# A nanobody against an Actinomycetes zinc finger protein

The binder covers a mixed surface on this zinc finger protein from Actinomycetes. Strands and loops present nonpolar side chains and exposed backbone, beside a helix bearing both nonpolar and charged residues.

Target sequence: MFLGREQVWWIVPAGQQIRHAITDHPGSRPAGDLVTALCSAGVKLPYETWPTSREPASRRITARCPVCETRVADRQEKVEGLTVSTWDS

Starting nanobody: QVQLVESGGGSVQPGGSLRLSCVVSGYSEILIFKGWFRQVPGKGLEWVSGIIDEDGRPYYADSVKGRFTISQDNAKNTVYLQMNSLKPEDTAMYYCAAQLKSSSTPLAYFYWGKGTQVTVSS

The two are predicted to dock like this:
Amino acid sequence: MFLGREQVWWIVPAGQQIRHAITDHPGSRPAGDLVTALCSAGVKLPYETWPTSREPASRRITARCPVCETRVADRQEKVEGLTVSTWDS
Amino acid sequence: QVQLVESGGGSVQPGGSLRLSCVVSGYSEILIFKGWFRQVPGKGLEWVSGIIDEDGRPYYADSVKGRFTISQDNAKNTVYLQMNSLKPEDTAMYYCAAQLKSSSTPLAYFYWGKGTQVTVSS
């Protein structure tokens, strides 16, 4: 029996200043593509700001969508081996 | 045009209370979330409390649980934040926020008020 690894990514969607949680790998689709966050909102994948700045612009944005946070916490209780990562762009 | 208008900020001594209000108007979109964030100058936004429209339940950041109570009056399109047992670290600009989803697209965005200052000092 295999135990799969499920991943959740905290991203700052294009045009927003708050982080949302998604299950799609943020680099597996073009920037600007629409994905569904755990809060059920459609959000656009972020554009790269690095290396045109000293660091990814999103690094300064730490506030999280509260609905997404609730859903991540619930998923962490139910899914063994869930990986939760922060994606900076 | 979506407008969020906060009121109720001010200065109080530690242990005091304030009640913030926010009127959310000018939208035809689906409301997903309404609540409060705060910001200390030079630091990032911090979520404080909110109501998720899907289940209607109040949610709180750990730092304010037991001291703050969020409520709403949907007939007046108003969300309230009752802040009790205020501490100096609660000093911040408080922003009302709403997440709205277009009925014609799956896209949703957070909209922000201009903020109301809360200062807790002796």

All structures and binding outcomes here are computed, and none is measured. Numbering is sequential along each chain, without an antibody numbering scheme.

At the start, the binder's CDR3 lies along the target's A41 and G42 and reaches Q16, I18, H20, L34, K44 and C65. Binder F33, F37, W47 and I52 gather around target P66 and V67, while binder E54 pairs with target R71. Mutations always refer to the binder, and each variant is built on, and compared with, the best design so far.

## L107->R

L107->R ranks far worse. The CDR3 leucine rests against target L34 and K44, and with arginine the model cannot place the binder reliably. A positive charge beside K44 may be the cause.

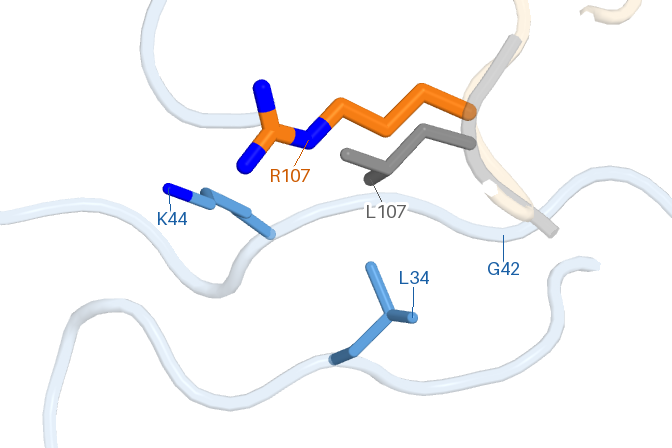
L107->R near target L34, G42 and K44, with the old side chain gray, the new one orange and target residues blue. In every panel, a dashed line is a polar contact in that particular model; only those that persist from model to model count as bonds in the text.

## F33->I

F33->I makes the binder much less likely to bind, by the model. In CDR1, F33 covers target P66, whereas the isoleucine variant has no dependable pose. Aromatic faces stack well against proline, and a branched aliphatic side chain probably substitutes poorly.

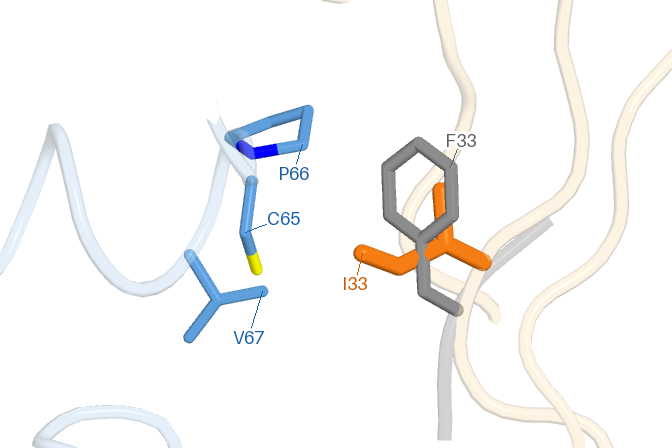
F33->I beside target C65, P66 and V67.

## L107->M + A108->W + Y109->F

L107->M + A108->W + Y109->F underperforms in silico. These CDR3 positions originally span target L34, K44, A41, G42 and Q16, with A108 hydrogen bonding through its backbone to Q16 and G42. The new pose is uncertain. Tryptophan could crowd those bonds, but its effect is not isolated.

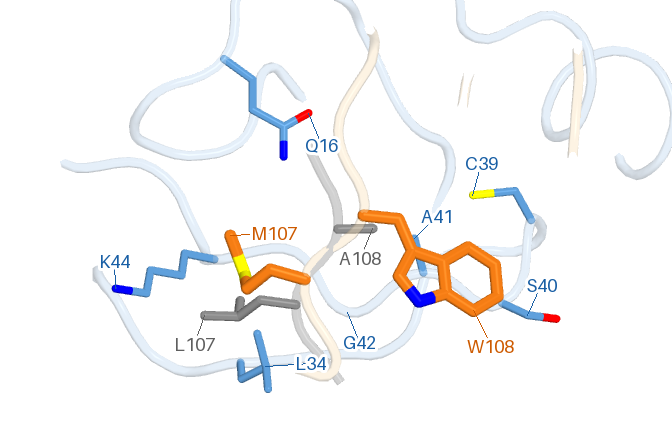
A108->W and L107->M near target Q16, L34, A41, G42 and K44.

## I52->F + L107->I + F110->W

I52->F + L107->I + F110->W ranks far worse, with no trustworthy placement. In the starting design, CDR2's I52 meets target V67, L107 meets L34 and K44, and CDR3's F110 sits against I18, H20 and C65. All three stay hydrophobic, so altered size or shape is a plausible cause.

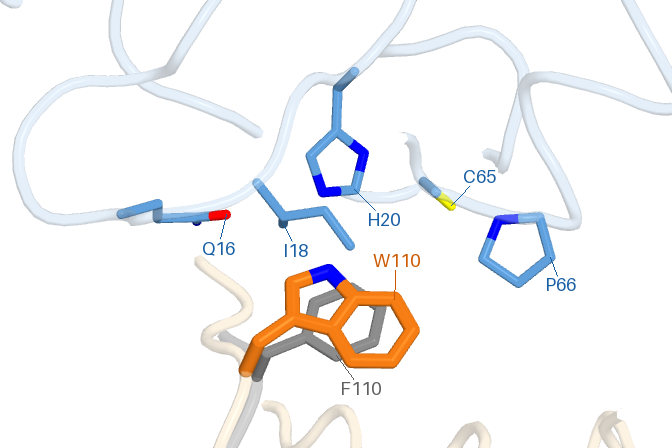
F110->W among target I18, H20, C65 and P66.

## L107->Q

L107->Q ranks about level with the starting design and is not kept. Glutamine preserves leucine's contacts with target L34 and K44, and binder K101 gains a hydrogen bond to the backbone of target S40. This position evidently accepts a neutral polar side chain.

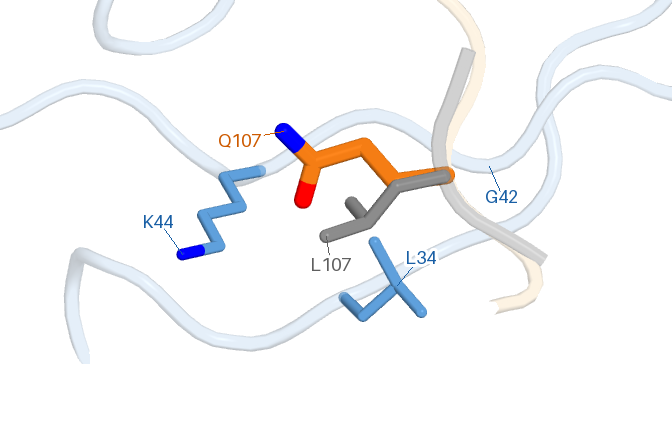
L107->Q beside target L34, G42 and K44.

## Y59->I + Q99->R + F110->H

Y59->I + Q99->R + F110->H underperforms heavily in silico, and its pose is unresolved. Beforehand, Y59 in CDR2 only grazes target T70, and Q99 in CDR3 lies loosely near H20, C39, A41 and C65. Adding charge there while making F110 more polar may suit this largely nonpolar patch poorly.

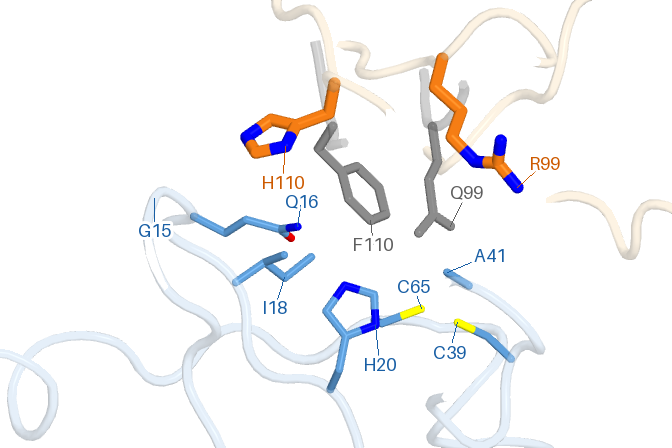
F110->H and Q99->R near target I18, H20, C39, A41 and C65, with the variant overlaid on the earlier design's pose.

## I32->L + I52->L + Y109->N

With I32->L + I52->L + Y109->N, the binder is less likely to bind, by the model. I32 in CDR1 starts without a steady target contact, while I52 touches target V67 and Y109 touches Q16. Losing the tyrosine ring is the largest chemical change, but the uncertain pose leaves the cause open.

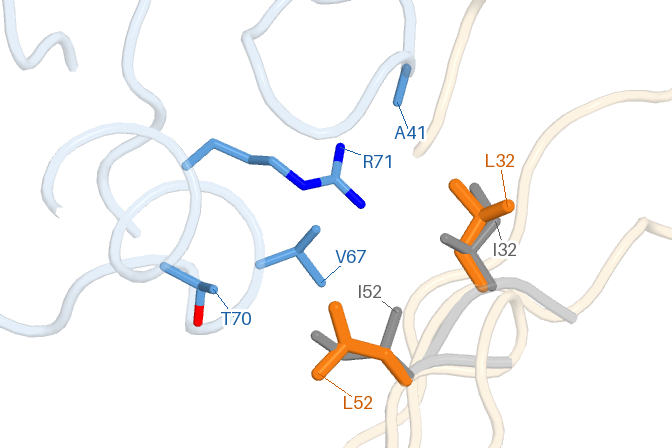
I52->L and I32->L near target A41, V67, T70 and R71.

## F33->T + Y59->K + L107->E

F33->T + Y59->K + L107->E ranks far worse and has no settled pose. It removes the ring over target P66 and puts charges near T70 and K44. Any attraction between glutamate and K44 fails to rescue the combination, and the earlier result at position 33 makes threonine a suspect.

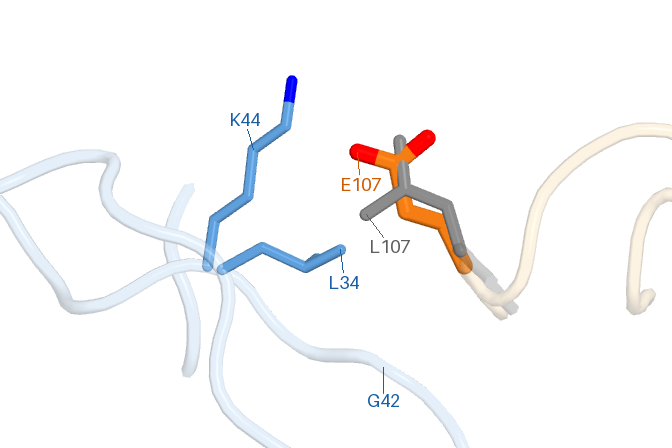
L107->E beside target L34, G42 and K44.

## A108->V

A108->V underperforms by a wide margin in silico. Alanine fits against target A41 while its backbone bonds to Q16 and G42, and valine leaves the binder without a reliable placement. Such a close backbone approach probably has little room for a branched side chain.

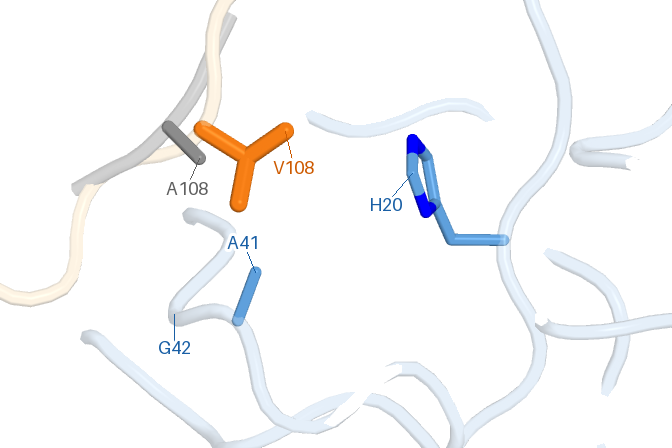
A108->V beside target H20, A41 and G42.

## E54->H + Y59->F + L107->I

E54->H + Y59->F + L107->I ranks worse. It removes the CDR2 charge that pairs with target R71, drops a hydroxyl near T70 and reshapes the side chain against L34 and K44. The resulting pose is too uncertain to apportion the loss.

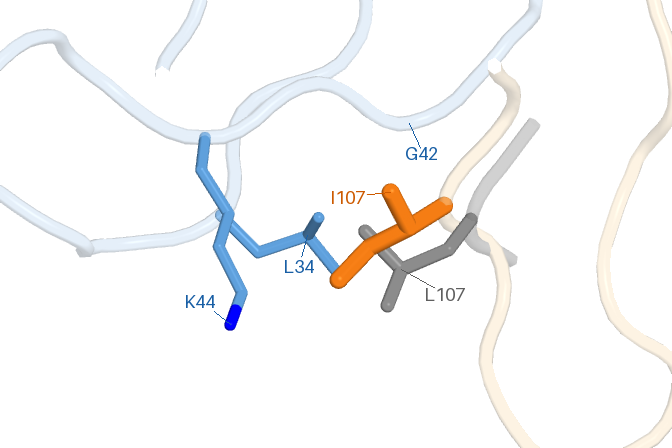
L107->I beside target L34, G42 and K44.

## Y59->N

By the model, Y59->N is less likely to bind. Tyrosine only brushes target T70, yet asparagine yields no dependable pose. That faint contact does not explain the result, although a short polar side chain may offer too little nonpolar surface.

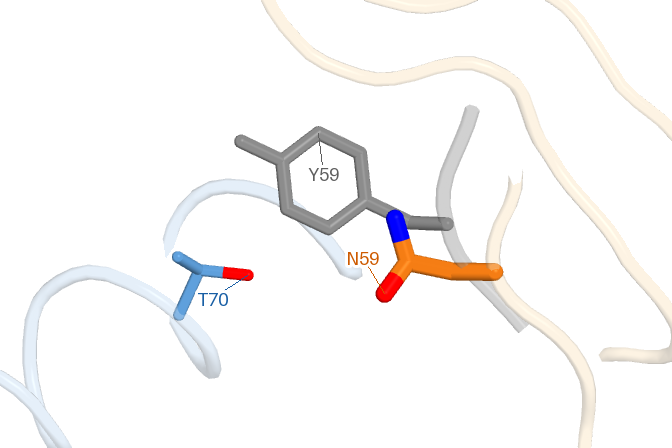
Y59->N beside target T70.

## Y59->S + L107->Q + F110->V

Y59->S + L107->Q + F110->V ranks far worse, with its placement in doubt. Glutamine at 107 is tolerated alone, so suspicion falls on the removal of the rings near target T70 and against I18, H20 and C65.

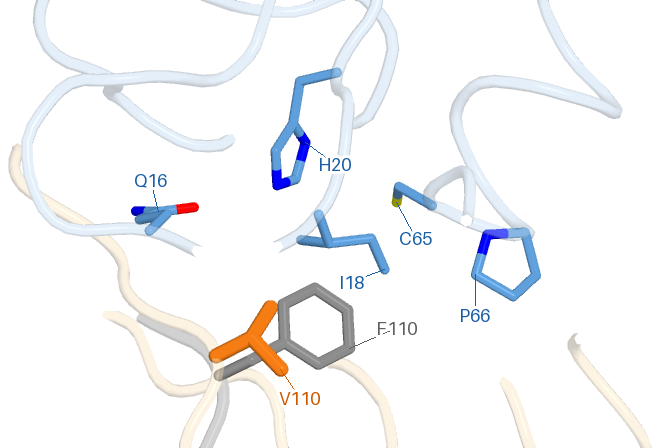
F110->V among target I18, H20, C65 and P66.

## A108->H

A108->H underperforms in silico, and the model finds no firm pose. Like valine, histidine adds bulk where alanine approaches target A41 and G42. Crowding is again plausible, though size alone does not explain why the smaller valine fares worse.

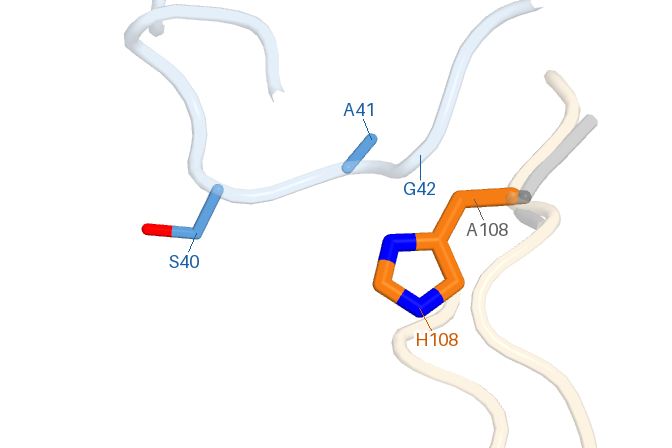
A108->H beside target S40, A41 and G42.

## P106->G

P106->G is much more likely to bind, by the model, and becomes the best design so far. Glycine gives up proline's contact with target L34 but keeps the backbone hydrogen bond to G42. Binder K101 gains a bond to the S40 backbone, while framework F37 loses target A63.

The K101 bond also appears with L107->Q, which brings no improvement, so it is unlikely to be the whole explanation. Glycine's flexibility may let CDR3 settle against the target strand with less strain.

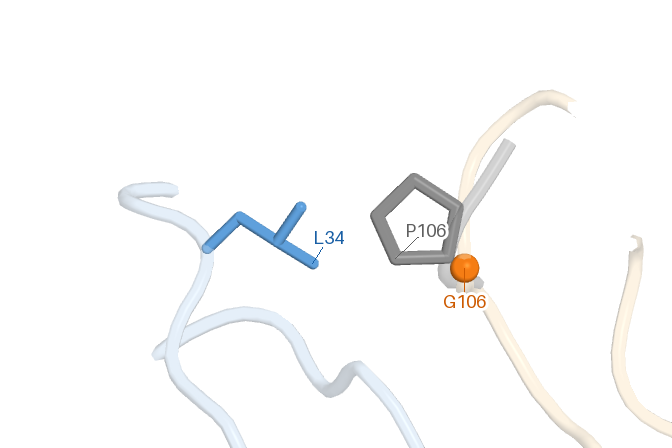
P106->G beside target L34.

## F33->W + Q99->L + F110->Y

F33->W + Q99->L + F110->Y outperforms the P106->G design in silico, and all three mutations are carried forward. W33 keeps the contacts with target P66 and V67 using a broader ring. L99 rests firmly against H20, which glutamine only skims. Y110 retains I18, C65 and P66 and adds H20. Fuller coverage of this patch may explain the gain, but no single mutation can be credited.

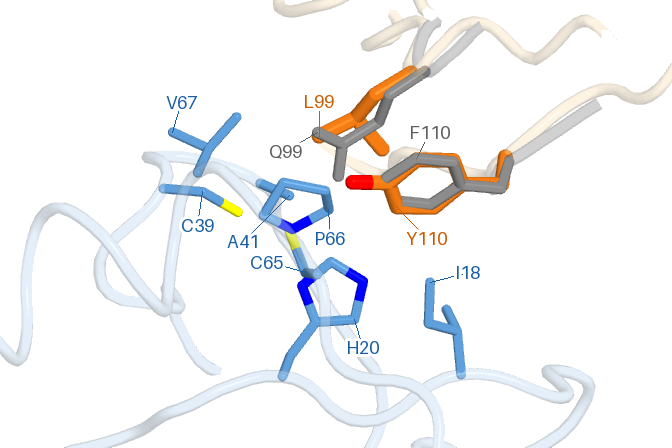
F110->Y and Q99->L among target I18, H20, C39, A41 and C65.

## Y59->L

Y59->L ranks better and joins the best design so far. Leucine nestles against target P66 and T70, where tyrosine hardly reaches T70. Given asparagine's result on the starting design, a compact nonpolar side chain seems to suit this spot.

The surrounding contacts also shift. Binder W47 now touches and hydrogen bonds to target E69, and binder R57 forms a salt bridge with target D74. Meanwhile, binder I52 loses T70, Y110 loses P66, and E54 loses its salt bridge to R71.

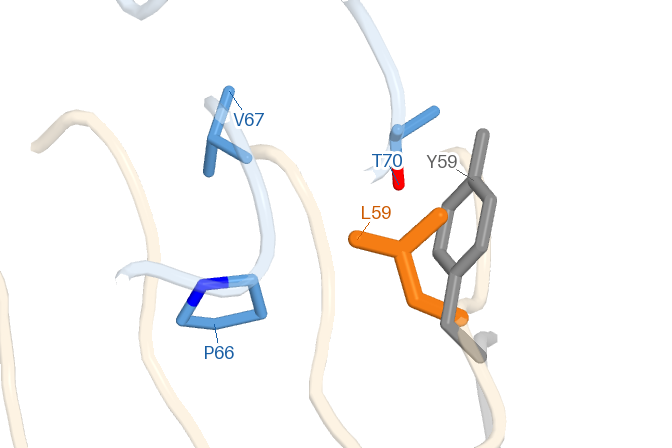
Y59->L beside target P66, V67 and T70.

## Y110->D

Y110->D makes binding far less likely, by the model. Tyrosine covers target I18 and C65, whereas aspartate only skirts Q16, Q17 and I18. Binder W33 picks up I18 and C65, and F37 trades P66 for A63, but W47 loses its hold on E69. A short, charged side chain appears unable to replace a ring on this nonpolar surface.

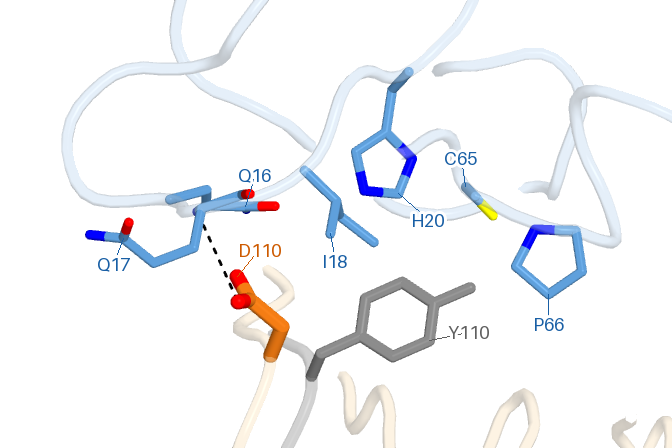
Y110->D near target Q16, Q17, I18, H20 and C65.

## I52->L

I52->L leaves the ranking essentially unchanged and is not kept. Leucine touches target V67 as isoleucine does. Binder E54 regains its salt bridge to R71, while L59 loses P66. Either aliphatic shape seems adequate here.

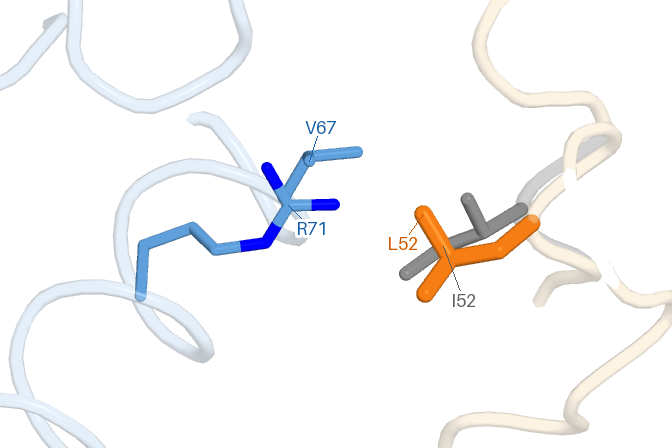
I52->L beside target V67 and R71.

## What this target wants

The best design overall carries F33->W + Y59->L + Q99->L + P106->G + F110->Y. It ranks far better than the start, and its interface is predicted with confidence.

Final nanobody: QVQLVESGGGSVQPGGSLRLSCVVSGYSEILIWKGWFRQVPGKGLEWVSGIIDEDGRPLYADSVKGRFTISQDNAKNTVYLQMNSLKPEDTAMYYCAALLKSSSTGLAYYYWGKGTQVTVSS

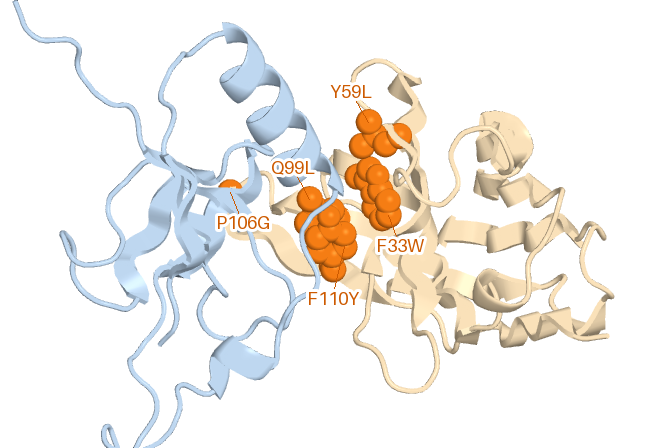
The final complex, with the target pale blue, the binder pale orange and side chains that differ from the start as orange spheres.

The predictions favor a CDR3 whose backbone lies close to target G42, with glycine at binder position 106 and alanine at 108. Binder K101 and A108 add hydrogen bonds to target S40 and Q16, respectively. Position 107, beside target K44, accepts leucine or glutamine.

They also favor nonpolar cover over target I18, H20, C65, P66 and V67. That means aromatic rings at binder positions 33 and 110, supported by framework F37 and W47, with leucine at 59 and isoleucine or leucine at 52. Leucine at 99 fits this pattern, though it is tested only in combination. Along the target helix, E69 and D74 offer polar partners, while the salt bridge to R71 appears dispensable.

The predictions argue against enlarging A108, placing arginine at 107, putting asparagine at 59, or trading the rings at 33 and 110 for smaller aliphatic or charged side chains.